Supplementary Note: Sequence changes in a 72-residue minibinder against a bacterial Cu-Zn superoxide dismutase

The target is superoxide dismutase [Cu-Zn] from a Deltaproteobacteria bacterium; the sequence used may be one domain of the protein. Enzymes of this family convert superoxide into oxygen and hydrogen peroxide. The site is a largely loop-built, polar surface with charges of both signs, and the binder covers it with an N-terminal loop, two helices and the loops beside them. Every structure and every effect on binding described here is predicted by computation, not measured in an experiment.

Target sequence: MHRMIIIAMLALPIAACSRGNEVAVATLQPKSGAQVTGTVTFTQKGDRVEVVANVKNLTPGKHGIHVHEKGDCSASDASSAGGHFAPGGGQHAGPTDPKRHAGDLGNLEAGADGSATLTTTTDMLHVGSGDHDVIGRAIIIHGDPDDLATQPSGNSGGRIACGVIEKKVD

Starting design: QEEEETEEERRERRRRQLKKFMKKMPEDFPKYPDYYFEMYLDFYNSPDLSKEDKKELKETYLYQKALYLLSA

The two are predicted to dock like this:
Amino acid sequence: MHRMIIIAMLALPIAACSRGNEVAVATLQPKSGAQVTGTVTFTQKGDRVEVVANVKNLTPGKHGIHVHEKGDCSASDASSAGGHFAPGGGQHAGPTDPKRHAGDLGNLEAGADGSATLTTTTDMLHVGSGDHDVIGRAIIIHGDPDDLATQPSGNSGGRIACGVIEKKVD
Amino acid sequence: QEEEETEEERRERRRRQLKKFMKKMPEDFPKYPDYYFEMYLDFYNSPDLSKEDKKELKETYLYQKALYLLSA
């Protein structure tokens, strides 16, 4: 009976398994007569989701950005996407307010060239599972600023881009 | 230099958006009732619209909602 297998080795990296790799992407279609295009990427990072938006052809200034419940961008005004994604309820608020809707992502800020980049994280969305899963939902860019207070959508105006959020396939 | 929309220009644009929204509502409400409910509330609560316009919006919305419920 030998018990001396010293080979202290087996610290396999746990991070290699199945976690932290879930990614979903939305490709924005122009809506309501706008020419807004871009991508929005959702990456599961532990208990949080990183949201990265790269958007073009916006009017300069702030534009509300929200997750909507139905992944259907077929209507020309994106009315097919339904209302705000709010699986846990809540109220419309800023993206760091603990009482916000899960879909409340605040604003993009477009410069003079019409481009906007957003990188943010949220603990109220998930990629790949659960009631807060963004896969199969829609991301919508609005024509006006989200004022972070007016119920239910921040007085953010019409829907000028819509993208169905789909699992990224390697 | 960016051209900023004035407050008066924003209010007029919002009013035009409201009129377009109400014009489409009779045809499209049955297809997208959740959209119309959310947008109704957003317009009704907007600081950019007059009480007169909000009254018309409320009457239009409630009428269309009633027709929808009766047809279900």
């Amino acid at each position: 009976m030998h018990r001396m297998i010293i080979i202290a080795m087996l610290a396999l990296p746990i991070a290699a398994c199945s976690r932290g790799n879930e990614v979903a992407v939305a490709t924005l279609q122009p809506k309501s007569g706008a020419q807004v295009t871009g991508t929005v990427t959702f990456t599961q990072k532990g208990d949080r989701v990183e949201v990265v938006a790269n958007v073009k052809n916006l009017t300069p200034g702030k534009h509300g950005i929200h997750v909507h419940e139905k992944g259907d961008c077929s209507a020309s005004d994106a009315s097919s996407a339904g209302g705000h994604f709010a699986p846990g309820g809540g109220q419309h608020a800023g993206p760091t307010d603990p009482k916000r809707h899960a879909g409340d992502l605040g604003n993009l800020e477009a410069g003079a060239d019409g481009s906007a980049t957003l990188t943010t994280t949220t603990d109220m969305l998930h990629v790949g599972s659960g009631d807060h899963d963004v896969i199969g939902r829609a991301i919508i860019i609005h024509g006006d600023p989200d004022d972070l207070a007016t119920q239910p959508s921040g007085n953010s105006g019409g829907r000028i881009a819509c993208g169905v959020i789909e699992k990224k396939v390697d | 230099q960016e051209e900023e929309e004035t407050e008066e220009e924003r209010r007029e644009r919002r009013r035009r958006q409201l009129k377009k929204f109400m014009k489409k509502m009779p045809e499209d409400f049955p297809k997208y009732p959740d959209y119309y409910f959310e947008m109704y509330l957003d317009f009704y609560n907007s600081p950019d619209l007059s009480k007169e316009d909000k009254k018309e919006l409320k009457e239009t919305y409630l009428y269309q909602k009633a027709l929808y419920l009766l047809s279900a």

On the target, the loop segments T59-G61, G82-H84, G143-P145 and T150-G157 form much of the site, joined by K62, H63 and H68 on strands, S79 and S80 on a helix, and the charged residues E69, K70, D77 and R159. In the starting design, R13 and R14 on binder helix 1 form salt bridges with target D144, and K24 pairs with target D77. Binder Y32 and Y35 pack around target S79, while E38, L41, D42 and N45 on helix 2 face the loop around target P152. The starting design is the first working design.

Trial 1. The mutations are E38N/N45Q/S46Q. In the working design, E38 forms a salt bridge with target R159 and hydrogen bonds with H84 and S153; N45 bonds to the backbone of Q151, and S46 to N155. The combination is computed to be strongly unfavorable, and the working design stays. The model gives no reliable placement for the variant, so its new contacts are unknown. A likely contributor is E38N, which removes the negative charge facing R159, though the three mutations are not separated.

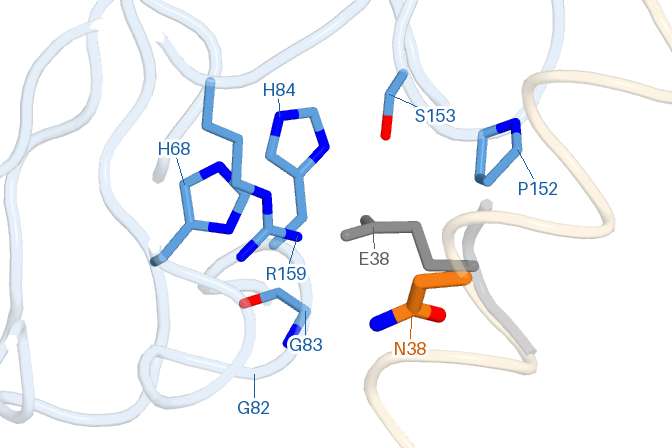
Close-up of E38N laid onto the earlier design's pose, with the old side chain in gray, the new one in orange and target residues, including H84, P152, S153 and R159, in blue. The close-ups each come from a single predicted structure, whose polar contacts are dashed; only those that persist from model to model count as bonds in the text.

Trial 2. This trial combines E2I/Y35P/D42T. Before the change, E2 is only marginally near target A112, Y35 packs on S79 and R159, and the D42 side chain hydrogen-bonds to the backbone of S153, G154 and N155. A large unfavorable effect is computed, and nothing is carried forward. No dependable interface is modelled. Proline tends to disrupt helices, so Y35P within helix 2 is a plausible cause, but the other two mutations could also contribute.

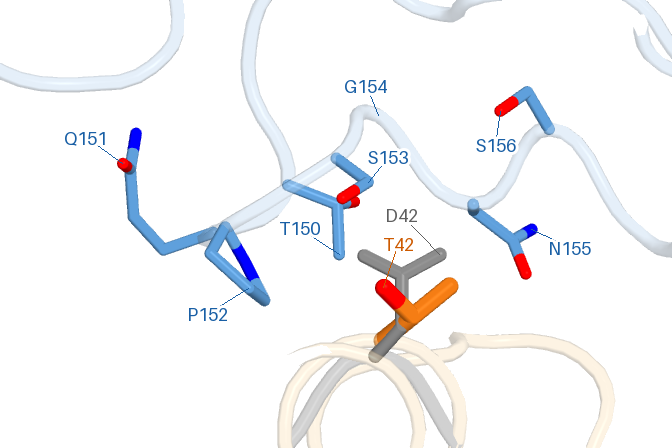
Close-up of D42T laid onto the earlier design's pose, with target residues including P152, S153, G154 and N155.

Trial 3. Here the mutations are D34E/L41K/D42E. D34 forms a salt bridge with target K70 while sitting near the like-charged E69; L41 packs on P152; D42 packs on P152 and S153 and bonds to the neighboring backbone. Together the mutations are computed to be strongly unfavorable, so the working design is unchanged. The variant's contacts cannot be read with confidence. L41K is the only one of the three to change the type of side chain, which makes it a suspect but no more than that.

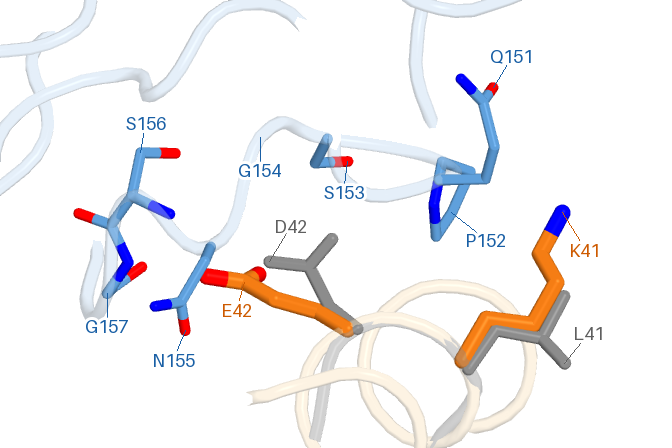
Close-up of D42E and L41K laid onto the earlier design's pose, with target residues including P152, S153, G154 and N155.

Trial 4. The mutations K20E/L41E/D42E are introduced together. K20, on helix 1, has no steady target contact, while L41 and D42 touch the P152 loop as before. This set is computed to be favorable and becomes the new working design. E41 still packs on P152. E42 keeps its packing and its hydrogen bonds to the backbone of S153 and N155, with S156 replacing G154 as the third partner, and binder P47 now packs on N155. The longer E42 side chain may help, but D42E also occurs in trial 3, so it is not sufficient in every combination.

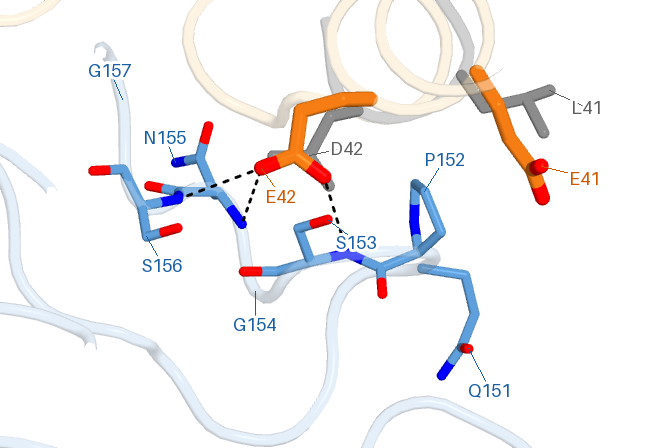
Close-up of D42E and L41E, with target residues including P152, S153, N155 and S156.

Trial 5. R10K/R13I/E42Q are tested on the new working design. R10 lies at the edge of contact with target D144, P145 and N155, R13 forms a salt bridge with D144, and E42 holds the S153-S156 backbone. The result is computed to be strongly unfavorable, and the mutations are dropped. The variant has no trustworthy modelled pose. Isoleucine cannot replace the positive charge of R13 opposite D144, which may explain part of the loss.

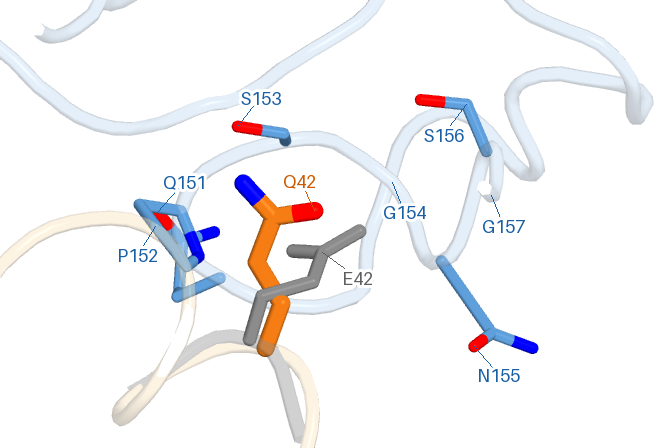
Close-up of E42Q laid onto the earlier design's pose, with target residues including P152, S153, N155 and S156.

Trial 6. The set is R14T/Y32L/D48E. R14 forms a salt bridge with target D144 and hydrogen bonds with both the backbone and side chain of N155; Y32 packs on A75, S79 and S80; D48 hydrogen-bonds to N155. Computed as a set, they are unfavorable by a large margin, and the working design remains. Where the variant would sit is unclear. The loss of R14's positive charge beside D144 is one probable reason, not isolated here from the changes at 32 and 48.

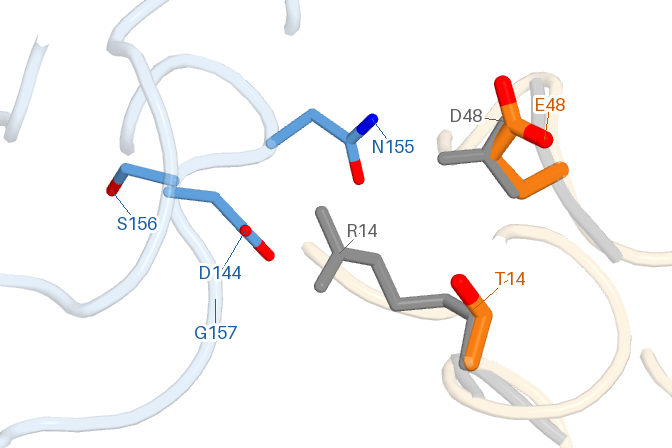
Close-up of R14T and D48E laid onto the earlier design's pose, with target residues D144, N155, S156 and G157.

Trial 7. R10Q/R13F/D34Y remove three charged side chains: R10 near target D144, R13 in its salt bridge with D144, and D34 in its salt bridge with K70. The combination is computed to be strongly unfavorable and is not kept. No new contacts can be assigned, because the complex is not confidently modelled. The shared feature is lost charge facing charged target residues, a reasonable though unproven explanation.

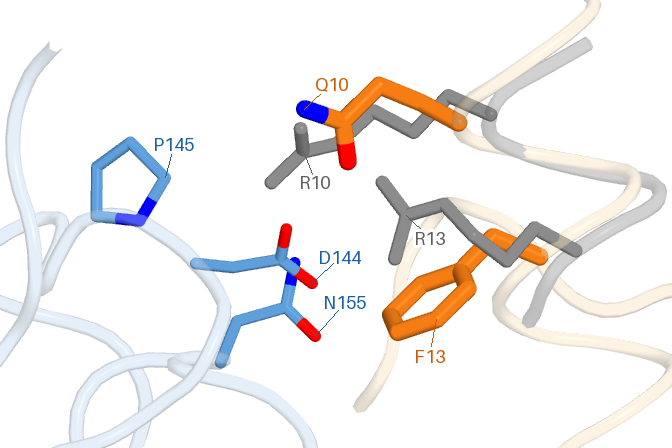
Close-up of R13F and R10Q laid onto the earlier design's pose, with target residues D144, P145 and N155.

Trial 8. The mutations are Y32D/E41D/E42K. Y32 packs its aromatic ring on target A75, S79 and S80, E41 packs on P152, and E42 both packs on the P152 loop and bonds to its backbone. Again the computed effect is strongly unfavorable, leaving the working design in place. The prediction offers no firm interface to inspect. E42K reverses the charge at a position with several contacts, which may matter, but Y32D is an equally possible source of the loss.

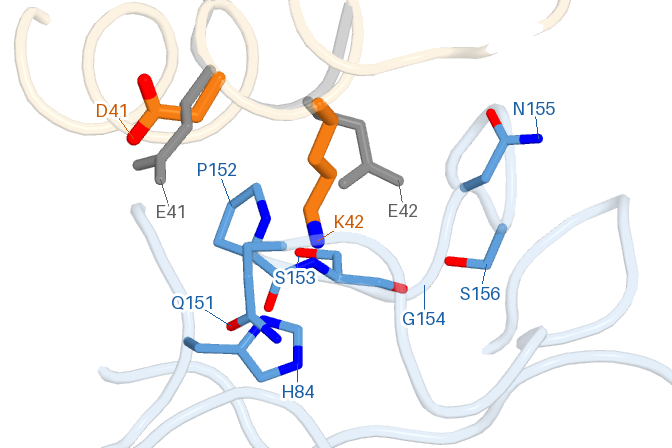
Close-up of E42K and E41D laid onto the earlier design's pose, with target residues including H84, P152, S153 and N155.

Trial 9. A single mutation, Y32R, replaces the tyrosine that packs on target A75, S79 and S80 from the loop before helix 2. It is computed to be unfavorable, plainly but less severely than the large losses above, and Y32 is retained. R32 packs on S79 and hydrogen-bonds to it, while the contacts with A75 and S80 disappear. The likely reason is that the new hydrogen bond does not make up for the lost aromatic packing.

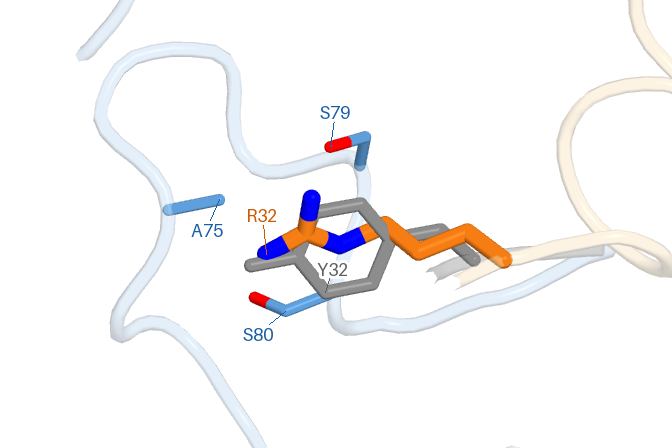
Close-up of Y32R, with target residues A75, S79 and S80.

Trial 10. E4G/K19R/Y44L change three positions, in the N-terminal loop, helix 1 and helix 2, where none of the original side chains has a steady target contact. The set is computed to be favorable and is carried into the working design. G4, R19 and L44 also make no steady contact, so the interface does not explain the gain, and the trial does not show which mutation matters.

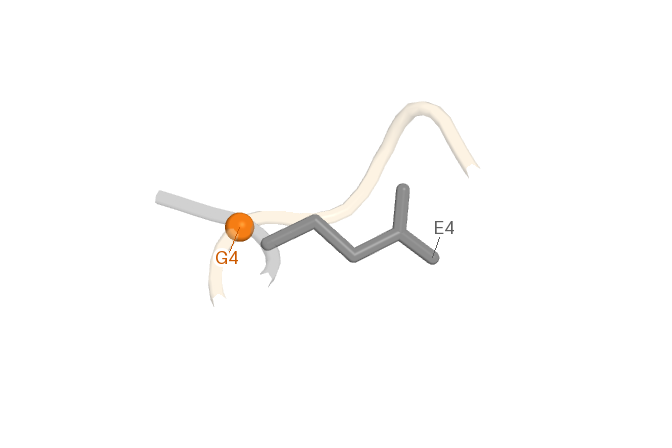
Close-up of E4G, where no target residue is close enough to be drawn.

Trial 11. F43Y is a single mutation on helix 2, at a position where phenylalanine has no steady target contact. It too is computed to be favorable, and Y43 joins the working design. The tyrosine gains no steady contact either. The change adds a hydroxyl group to an aromatic ring, but the contacts do not show why this helps.

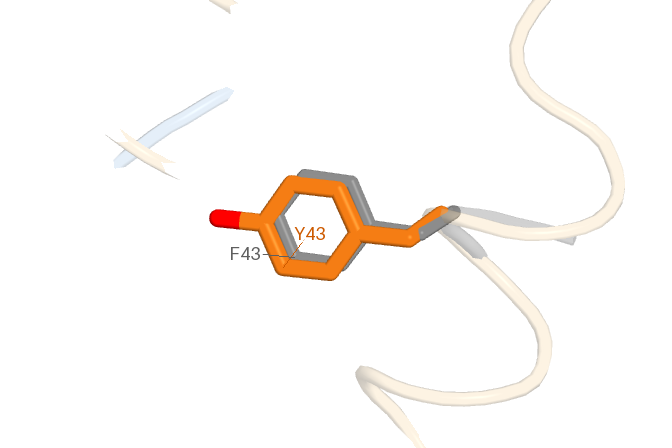
Close-up of F43Y, where no target residue is close enough to be drawn.

Trial 12. D34N is tested alone. D34 forms a salt bridge with target K70 but also lies near the like-charged E69. The mutation is computed to be neutral, or close to it, and D34 is kept. N34 hydrogen-bonds to E69, and the salt bridge with K70 is gone. Relief from the like charge may roughly balance the lost salt bridge.

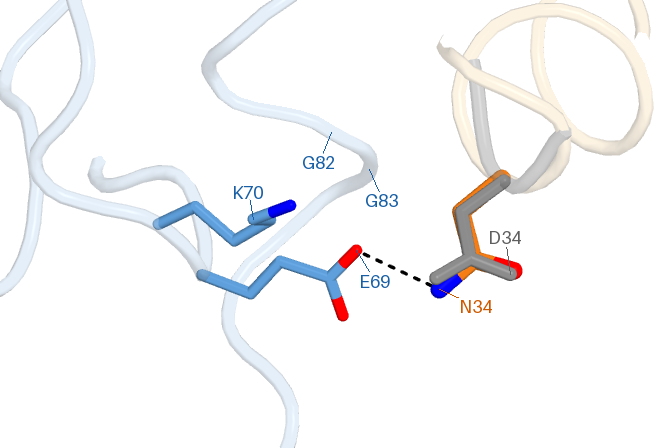
Close-up of D34N, with target residues E69, K70, G82 and G83.

Trial 13. E20K/E41L/E42D restore the starting residues at three positions while the other accepted mutations remain. E20 has no steady contact, E41 packs on target P152, and E42 packs on P152 and S153 and bonds to the backbone of S153, N155 and S156. The reversal is computed to be strongly unfavorable, so all three glutamates stay. L41 still packs on P152, and D42 again bonds to the backbone of S153, G154 and N155. Elsewhere, binder Q1 loses its contacts with K62 and H63. That loss may contribute, though the contacts do not show how it arises.

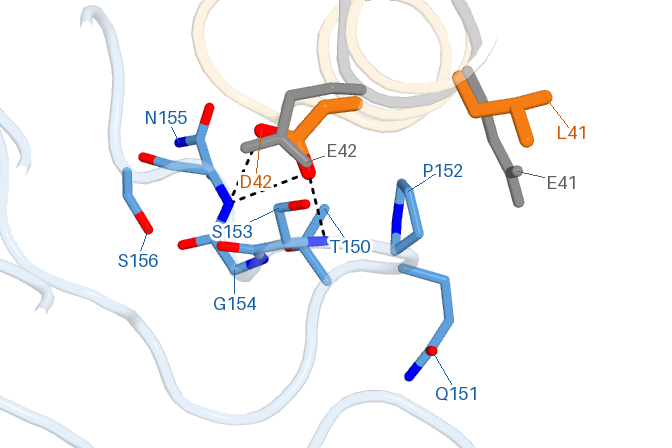
Close-up of E42D and E41L, with target residues including P152, S153, G154 and N155.

Trial 14. The mutations are Q1H/R14Y/D34Y. Q1 packs on target H63, D144 and P145, its side chain hydrogen-bonds to H63 and the K62 backbone, and its own backbone bonds to T59, G143 and D144. R14 and D34 form salt bridges with D144 and K70. The set is computed to be strongly unfavorable and is rejected. H1 has no steady contact. Y14 still packs on D144 and N155 and hydrogen-bonds to both, while Y34 is only marginally near E69, K70 and G83. Losing two salt bridges along with the Q1 contacts is a plausible cause.

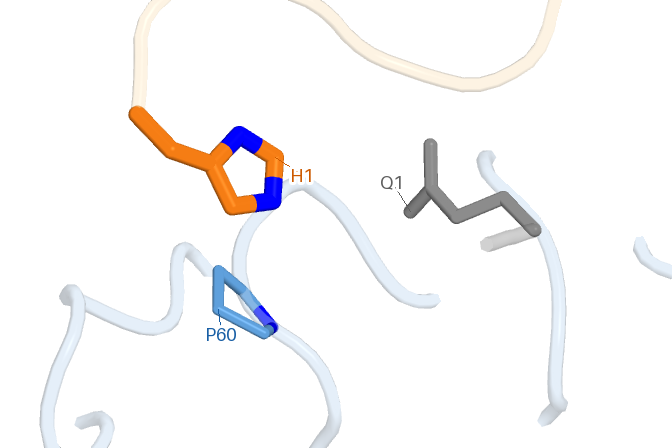
Close-up of Q1H, with the old binder laid onto the new pose and target residue P60 drawn.

Trial 15. E2D/K24E/E42Q are combined. E2 has no steady contact, K24 forms a salt bridge with target D77, and E42 packs and hydrogen-bonds along the P152-S156 loop. A strongly unfavorable effect is computed, and the working design is unchanged. The variant's position on the target is not resolved. K24E would put a negative charge where the lysine pairs with D77, a likely source of repulsion, although E42Q may also contribute.

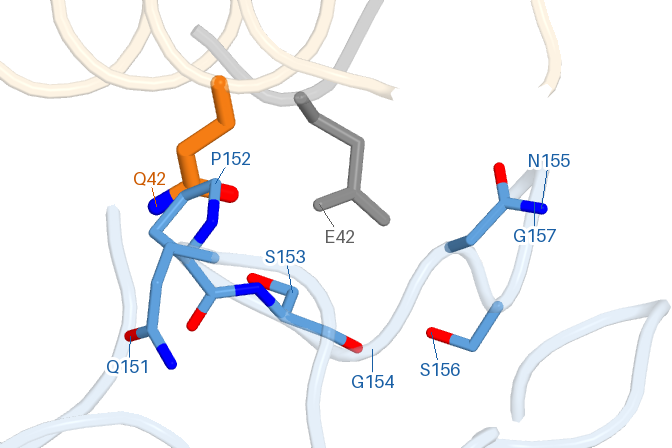
Close-up of E42Q laid onto the earlier design's pose, with target residues including P152, S153, N155 and S156.

Trial 16. The mutations Y32L/D34K/Y35S fall together at and just before the start of helix 2. Y32 packs on target A75, S79 and S80, D34 pairs with K70, and Y35 packs on S79 and R159. Their combined effect is computed to be strongly unfavorable, and none is retained. The model does not settle on an interface. Two aromatic side chains are lost at once, which probably weakens packing around S79, but D34K cannot be excluded as a cause.

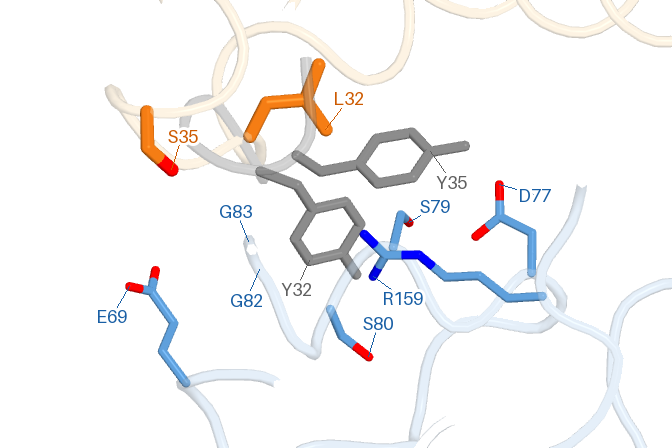
Close-up of Y35S and Y32L laid onto the earlier design's pose, with target residues including E69, S79, S80 and R159.

Trial 17. R14E is a single mutation on helix 1. R14 forms a salt bridge with target D144 and hydrogen-bonds to the backbone and side chain of N155. On its own, the mutation is computed to be strongly unfavorable, and R14 remains. No reliable pose is available for the variant. Since nothing else changes, the loss belongs to this position, and the probable reason is that a negative charge replaces a positive one beside D144.

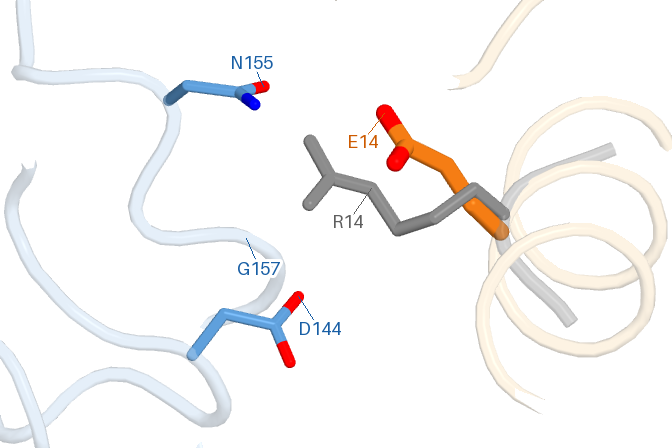
Close-up of R14E, with target residues D144, N155 and G157.

The best design is therefore the working design from trial 11, which carries E4G/K19R/K20E/L41E/D42E/F43Y/Y44L. Relative to the starting design, it is computed to be strongly favorable, with a confidently predicted interface.

Final design: QEEGETEEERRERRRRQLREFMKKMPEDFPKYPDYYFEMYEEYLNSPDLSKEDKKELKETYLYQKALYLLSA

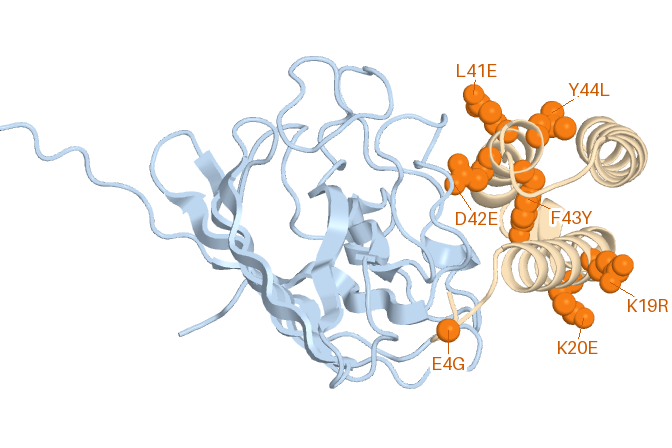
The whole final complex, with the target in pale blue, the binder in pale orange and the side chains that differ from the start shown as orange spheres.

What this target wants from a binder, as far as the predictions go, is matched charge around its loops and close packing beside S79 and P152. The clearest requirement is a positive side chain at binder position 14, facing target D144 and N155: R14E fails alone, and threonine and tyrosine fail in combinations. Arginine at 13 and lysine at 24 also suit their acidic partners, D144 and D77, but their replacements are tested only alongside other mutations.

At position 32 the predictions favor tyrosine, whose packing on A75, S79 and S80 is not matched by arginine; leucine and aspartate appear only in unfavorable sets. Y35 is best kept as an aromatic neighbor of S79 and R159, with proline avoided inside the helix, although neither replacement is isolated. Position 34 is more forgiving, since asparagine is about as good as aspartate.

Along the P152-S156 loop, the predictions favor glutamate at 41 and 42 together with E20. The three are never separated, and D42E is also part of an unfavorable set. Glutamine, lysine and threonine at 42 occur only in unfavorable combinations. E38, facing R159 and H84, and Q1, near K62 and H63, are also worth preserving, with the same caution. Finally, mutations away from the interface can matter: F43Y is favorable alone and E4G/K19R/Y44L as a set, for reasons the contacts do not reveal.